A tyrosine on a target helix, with an alanine beside it and a serine a turn away, lay under the first helix of an 84-residue minibinder. The target was a DNA-cytosine methyltransferase from Haloferacales. Every structure and change in binding described here was computed, and none was measured.

Target sequence: MALMESHREYAVDELAELAAPDQKEIRVLDVFSGPGGVGYALRELFTAPHVDGWFCGVDETDYSERYPGDFRQMDACDLTLDALGLDKPVDLVWLSPPCQAYARPSHVHYDDPKAVFPTFEDLGVRDLTSLGREYVIENVVGCDDLRDPVALNGVAFGERYVYRRLFETSFDLPEWSVRAGPDQETVPMDSVGEKAYARVKGTHFATEWDKTEIRAAIPGKYVAYVLSHCPTLPAIEVPGGNVEYRKRGAGGGNAHLGSFGGGV

Starting binder: MQAEIFRRATLQAFNFYYDVLAKEDEEYEPDKEKLKEFVSFLARLNEKNRAIVLATLLALFKRGGIEKKGMKLYKLIEKKLKEA

Predicted complex (target, then binder):
């Protein structure tokens, strides 16, 4: 009788035993990783009991002492599957290339930021997407090298931070960005200290990071949202393996579906 | 149908984890609408998939060093599941 109730309480060990199914091996590359904004989210996402996850950060700067997963210090121009000892593309490649060529602060200080800072073309970002069966490219709102990107912001997640960012993905990703209401309290970076902002943004692990690193860190809720839509990852069950779920026009966002779901 | 419900429930488990993690004090009160939706998804899952989502949430609380605060939320979720 007790085992027949759909809502019975479980001890933690009992849940782990029930949840210890066939694990799915998942491999992710985090390119232009920095110290690990995305990496910390991956570490947490891979605590799920049905996932046998591996992830590796790649950056030209040596973050091996700070990054929460495997790490390779490499120039993106030299980055290949062979250089990483991989015989096939990973399930997902996450690309967060430098934003200085596109960001508004750069336009305050430079007439042509693209002449000073590397662009997607300079870094070979498009070639790097082939490292994964699926890809994500993340950048700032001003990045015009993204193709049909969708926006996420903290307001849509019920957060006190705005932090709008753009995402280009190889899979369907609904936009999740809303304007803060006139009475809705938000906390901009410059109104509080760096450590307080890191906690509000949910990047509490970054309180020892400098201001630029904290500002650049993608919130874990954004990473979880993006990856929950990725068809190669186990948070989405795909009957029969590699069944394609994309509709024609994928990657351009679906304002019509977003309007239905986001009509509130 | 189970796959989409599982995706949404798993995403919401991560969102709850981050909500609990972001609070500075020990007191946390979840958004009532979010909690109601999460419980609804859990009730619609089969036993195995529900266990995976709940175990994920508990493992996250352990990973984040917030087991005490997280367990309060977990018990509330279980209470609401019994009422559903």
């Amino acid at each position: 009788m007790a085992l027949m109730e759909s809502h019975r309480e479980y001890a933690v060990d009992e849940l782990a035993e029930l949840a210890a199914p066939d694990q799915k091996e998942i491999r992710v590359l985090d390119v232009f990783s920095g110290p690990g904004g995305v990496g910390y989210a991956l570490r947490e996402l891979f605590t799920a009991p049905h996932v046998d996850g591996w992830f590796c950060g790649v950056d030209e700067t040596d973050y091996s002492e700070r990054y929460p997963g495997d790490f390779r210090q490499m120039d993106a121009c030299d980055l290949t599957l062979d250089a990483l000892g991989l015989d096939k593309p990973v399930d997902l490649v996450w690309l967060s290339p430098p934003c200085q060529a596109y960001a508004r602060p750069s336009h305050v200080h430079y007439d042509d930021p693209k002449a000073v800072f590397p662009t997607f073309e300079d870094l070979g970002v498009r070639d790097l997407t082939s490292l994964g069966r699926e890809y994500v490219i993340e950048n700032v709102v001003g990045c015009d090298d993204l193709r049909d990107p969708v926006a996420l912001n903290g307001v849509a997640f019920g957060e006190r931070y705005v932090y709008r960012r753009l995402f280009e993905t190889s899979f369907d990703l609904p936009e999740w960005s809303v304007r803060a209401g006139p009475d809705q309290e938000t906390v901009p970076m410059d109104s509080v200290g760096e450590k307080a902002y890191a906690r509000v943004k949910g990047t509490h692990f970054a309180t020892e990071w400098d201001k630029t690193e904290i500002r650049a860190a993608i919130p874990g809720k954004y990473v979880a949202y993006v990856l929950s839509h990725c068809p190669t990852l186990p948070a989405i069950e795909v009957p029969g393996g590699n069944v394609e779920y994309r509709k024609r026009g994928a990657g351009g966002g679906n304002a019509h579906l977003g309007s239905f779901g986001g009509g509130v | 149908m189970q796959a989409e419900i599982f995706r949404r429930a798993t995403l919401q488990a991560f969102n709850f984890y981050y909500d609990v993690l972001a609070k500075e004090d020990e007191e946390y009160e979840p958004d009532k609408e979010k909690l109601k939706e999460f419980v609804s998804f859990l009730a619609r899952l089969n036993e195995k998939n529900r266990a995976i989502v709940l175990a994920t949430l508990l493992a996250l609380f352990k990973r984040g060093g917030i087991e005490k605060k997280g367990m309060k939320l977990y018990k509330l979720i279980e209470k609401k599941l019994k009422e559903a």

Binder helix 1 ran along target Lys221, Ala224, Tyr225 and Ser228, while helix 3 covered Leu15 and the region from Glu44 to His50. Each mutant was built on the current lead, initially the starting binder, and compared with it.

The first mutant combined R7Y, A43V and E47D. Binder Arg7 had hydrogen-bonded to target Ser228 and His229 and rested against Ile236, Glu47 had bonded to target Tyr10, and Ala43 had no steady partner. The predicted effect on binding was strongly unfavorable. Tyr7 retained only packing on Ser228, Val43 and Asp47 made no steady contact, and the binder shifted. Losing those polar anchors may have contributed.

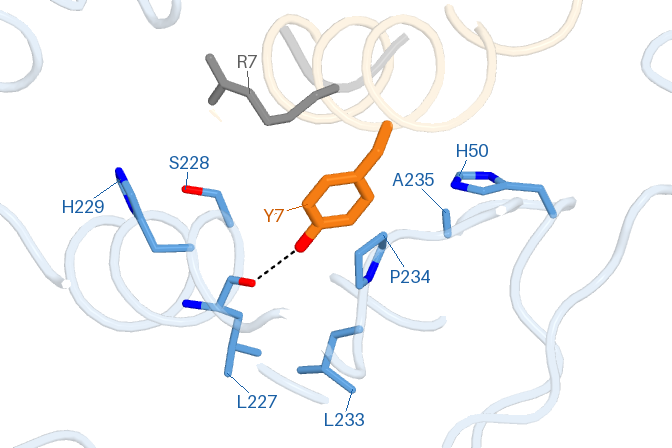
R7Y near target Ser228 and His229, with the old side chain gray, the new one orange and target residues blue. Only one of the repeated predictions is pictured each time, with dashes for its possible hydrogen bonds; a bond that most other predictions lack is treated as absent in the text.

L11S came with A84N. Binder Leu11 had nestled against target Ala224, Tyr225 and Ser228, while terminal Ala84 was free. Expected effect on affinity: severely detrimental. The mutant could not be placed reliably on the target. A small, polar serine probably left the leucine's patch uncovered.

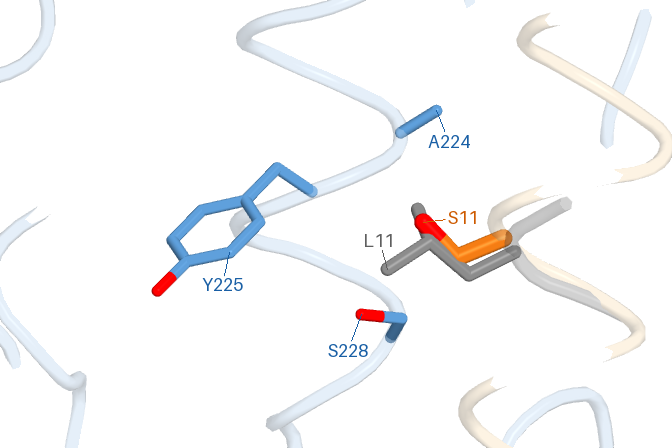
L11S beside target Ala224, Tyr225 and Ser228.

N15F, K34Q and A59R were tried together. Binder Asn15 had leaned on target Lys221, Lys34 had bonded to the target Phe157 backbone near that same lysine, and Ala59 had grazed target Thr47. Modelled binding improved, and this became the current lead. Phe15 packed against Phe157 and Lys221, while Arg59 lay along target Thr47 and Pro49 and bonded to the Thr47 backbone. Gln34 left the interface. Added packing and relief of lysine–lysine repulsion could both have helped.

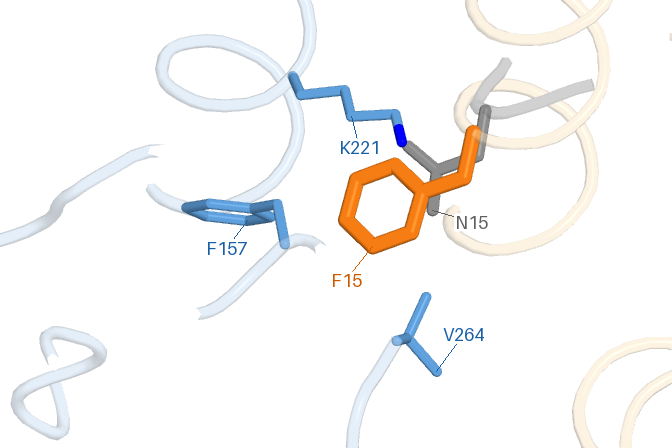
N15F with target Phe157 and Lys221.

The next mutant paired L11M, at the leucine on target Ala224, Tyr225 and Ser228, with Q12S, at a position without steady contact. The prediction was unfavorable. Met11 held only Tyr225, and Ser12 found no partner. Methionine is hydrophobic but unbranched and flexible, so it may have filled the site less snugly.

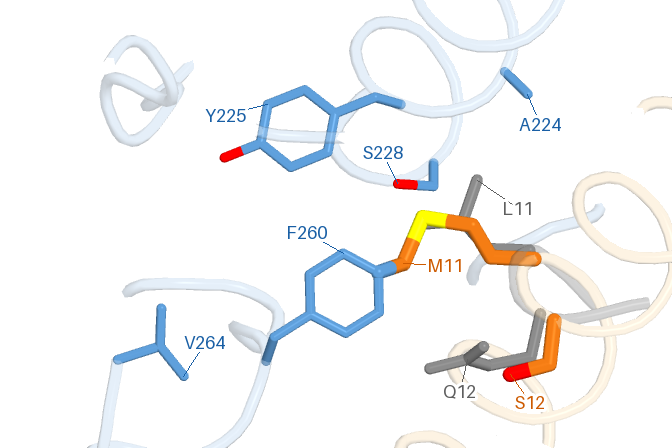
L11M and Q12S near target Ala224, Tyr225 and Ser228.

F15V and E24W replaced the ring on target Phe157 and Lys221 and a loop glutamate salt-bridged to target Arg199. Computed effect on affinity: strongly detrimental. Val15 touched Lys221 and target Tyr245 but missed Phe157, and Trp24 bonded to Arg199 through its backbone. Valine was plausibly too short, though the bulky tryptophan could also have mattered.

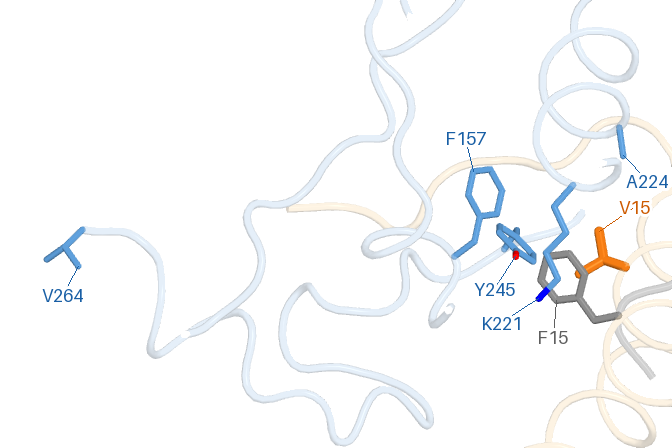
F15V among target Phe157, Lys221 and Tyr245.

M1D and R8Q changed the binder's free first residue and an arginine that only brushed target His256. Predicted binding improved, and both edits were carried into the current lead. The binder shifted, but neither new residue touched the target steadily, so the contacts did not explain the gain. Less positive charge might suit this acidic target.

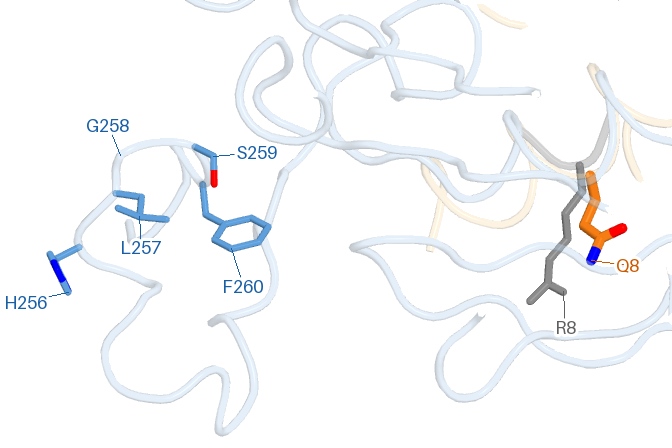
R8Q near target His256 through Phe260.

A3I, E33Y and R59H followed. Binder Ala3 had sat against target Val238, Glu33 had no steady partner, and Arg59 now spanned target Val12, Thr47 and Pro49. The computed effect was very unfavorable. His59 kept only Thr47 packing, without the backbone bond. Ile3 merely grazed Val238, as Tyr33 did target Arg179, and binder Ile52 lost much of its packing. Histidine probably lacked arginine's reach.

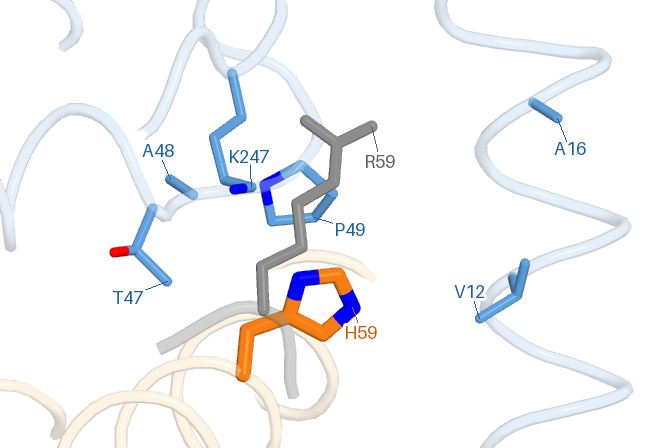
R59H with target Val12, Thr47 and Pro49.

E4L, E24Y and A55K altered an unengaged glutamate, the salt bridge to target Arg199, and an alanine tucked against target Leu15 and Pro49. Predicted effect on affinity: detrimental. Leu4 stayed free, Tyr24 lay against Arg199, and Lys55 bonded to the backbone of target Ala16 and Ala19 but left Leu15. Binder Arg7 and Phe15 also lost contacts, suggesting that the long lysine displaced the binder.

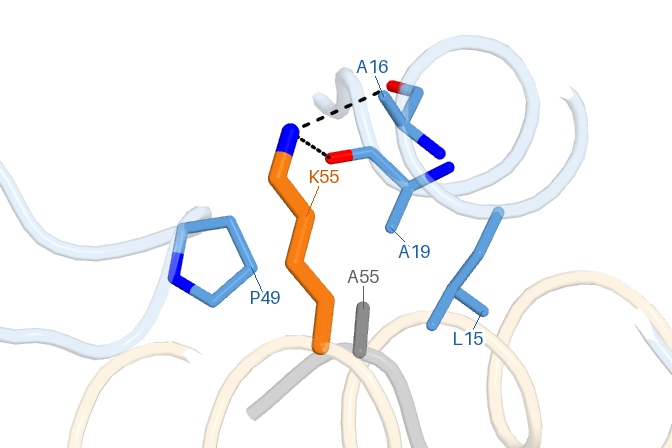
A55K among target Leu15, Ala16, Ala19 and Pro49.

L11W, I52L and R59L came next. Binder Leu11 had occupied the target Tyr225 patch, Ile52 had touched target Pro21, Pro49, His50 and Pro239, and Arg59 had held target Thr47. Modelled binding deteriorated sharply. Trp11 reached target Phe157 but left Ser228, Leu52 traded Pro239 for target Ala19, and Leu59 lost Thr47. Crowding by tryptophan and leucine's inability to bond through its side chain were both plausible causes.

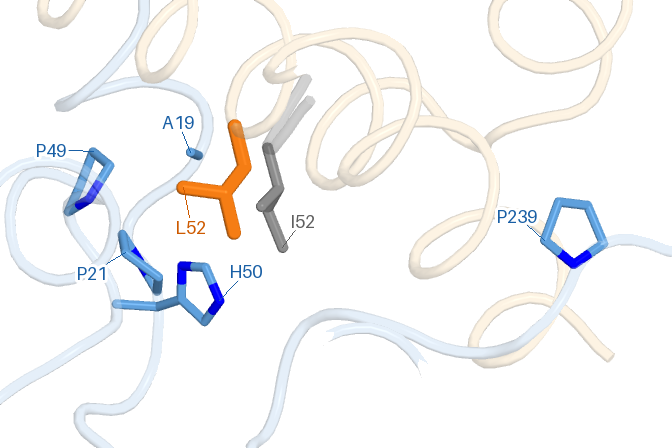
I52L with target Ala19, Pro21, Pro49, His50 and Pro239.

L11I was joined by L21F and D31T. Binder Leu11 had covered the target Tyr225 patch, Leu21 had touched target His204, and Asp31 was free. The predicted effect was unfavorable. Ile11 kept only target Ser228, Phe21 stayed on His204, and Thr31 remained free. Isoleucine branches nearer the backbone, so shape seemed to matter as well as hydrophobicity.

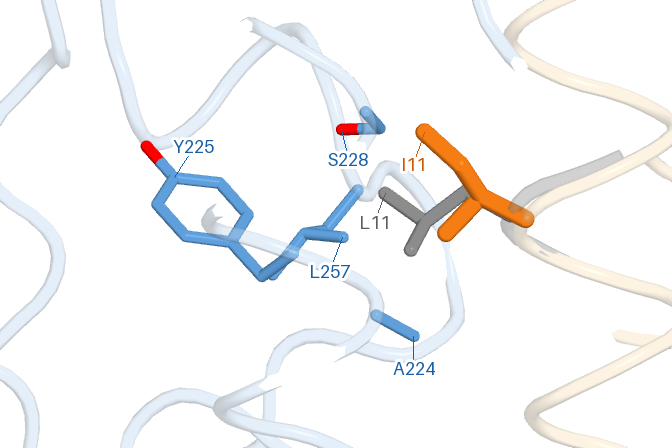
L11I beside target Ala224, Tyr225 and Ser228.

A3L, E47H and K48R changed the alanine on target Val238, a glutamate by now without a steady partner, and a lysine skimming target Ala19 to Pro21. Expected effect on affinity: strongly detrimental. All the new side chains made only glancing contact, while binder Arg7 lost its bond to target His229 and Ile52 left target Pro21. As with isoleucine earlier, position 3 may have lacked room.

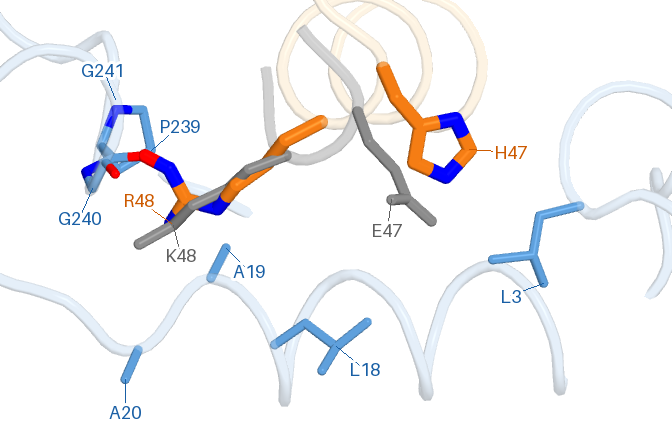
K48R and E47H near target Leu3, Leu18, Ala19 and Ala20.

R7K and E47K replaced the arginine bonded to target Ser228 and His229 and the unengaged glutamate. Computed binding remained comparable, and the current lead was retained. Lys7 lost the hydrogen bonds but still packed on Ser228 and target Ile236, while Lys47 stayed free. The bonds thus looked dispensable, and the earlier tyrosine may instead have lacked the right shape or charge.

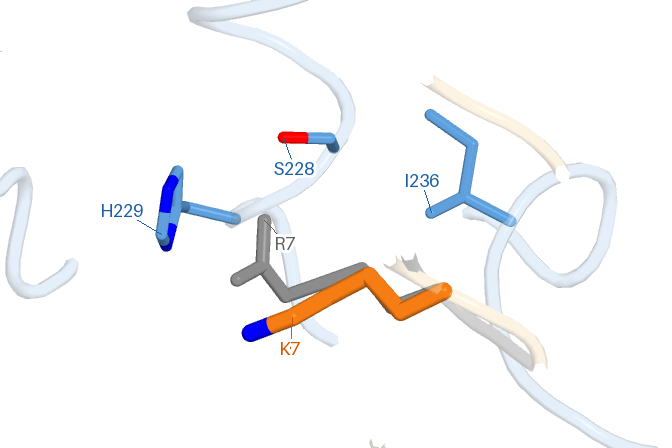
R7K with target Ser228, His229 and Ile236.

L21F, E24I and K82A changed the residues touching target His204, Arg199 and His7, respectively. The predicted effect was essentially null, leaving the current lead in place. Phe21 added target Gly202, Ile24 only brushed Arg199, and Ala82 lost contact. Binder Asp25 took over the Arg199 salt bridge and Glu26 paired with target Arg160, which may have compensated.

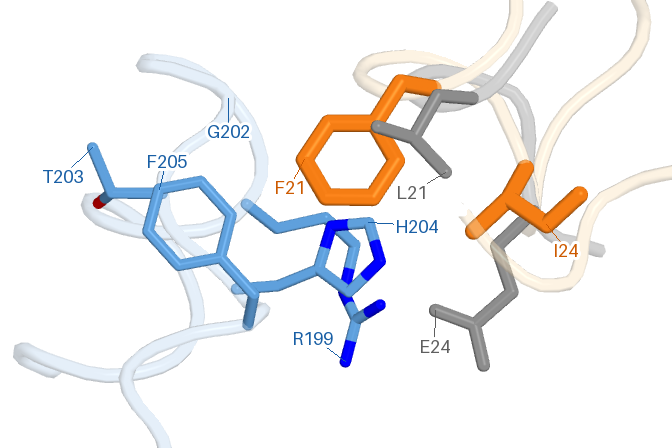
L21F and E24I near target Arg199, Gly202 and His204.

F15L and E24D shortened the residue now on target Phe157, Trp176 and Lys221, and the partner of target Arg199. Effect on affinity: none expected, and neither edit was kept. Leu15 lost Trp176 but, unlike valine, still reached Phe157. Asp24 hardly met Arg199, suggesting that this salt bridge contributed little.

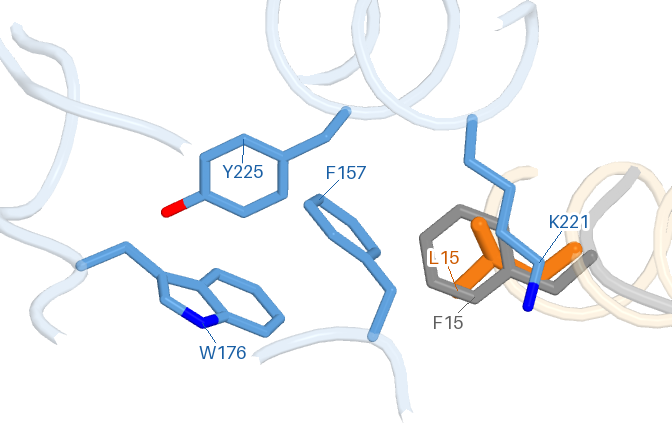
F15L with target Phe157, Trp176 and Lys221.

L60F and K62E replaced helix 3 residues resting on target Glu44 and Val12. Predicted binding deteriorated. Phe60 added target Leu45, but Glu62 lost contact, binder Ile52 slipped off target Pro49 and Pro239, and binder Arg63 lost its bond to target Thr47. The larger ring may have nudged the helix, or the added negative charge may have suited this acidic target poorly.

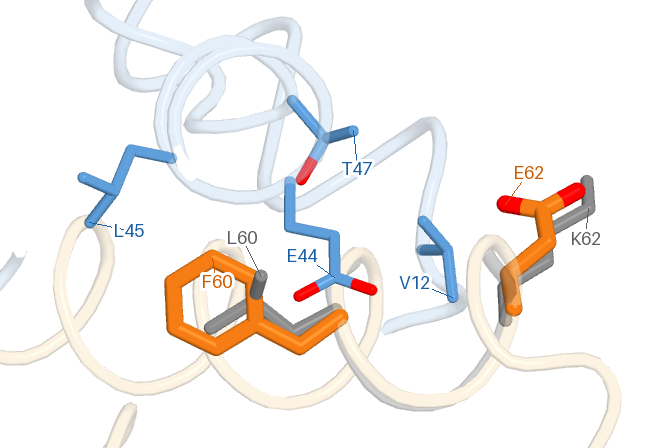
L60F and K62E near target Val12, Glu44, Leu45 and Thr47.

The best design overall carried M1D, R8Q, N15F, K34Q and A59R. It had a confidently modelled interface and was predicted to bind far better than the start.

Final binder: DQAEIFRQATLQAFFFYYDVLAKEDEEYEPDKEQLKEFVSFLARLNEKNRAIVLATLLRLFKRGGIEKKGMKLYKLIEKKLKEA

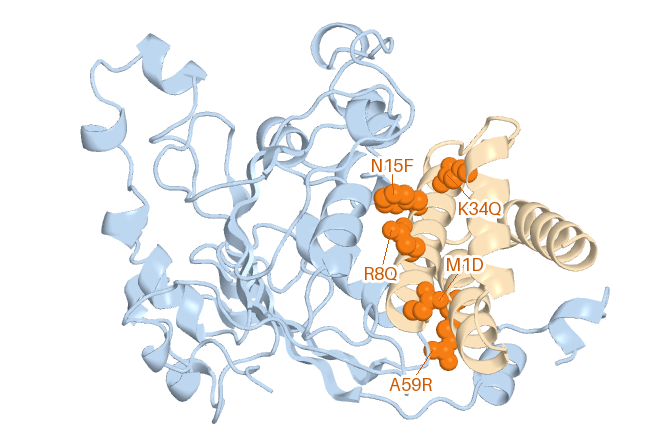
The whole final complex, with the target pale blue, the binder pale orange and side chains differing from the start as orange spheres.

Although edits always came in groups, the predictions favored a consistent pattern. On binder helix 1, they favored leucine at 11 against target Ala224, Tyr225 and Ser228, phenylalanine or leucine at 15 to reach target Phe157, and arginine or lysine at 7 along target Ser228 and Ile236. On helix 3, they favored arginine at 59 to bond to the target Thr47 backbone, with Ile52 left seated among the target's prolines. Positions 21, 24, 47 and 82 appeared more forgiving. The predictions argued against enlarging binder Ala3 or Ala55, shortening position 15 to valine, swapping Leu11 even for a similar hydrophobe, and combining Phe60 with Glu62. New contacts tended not to pay when they came with the loss of established ones.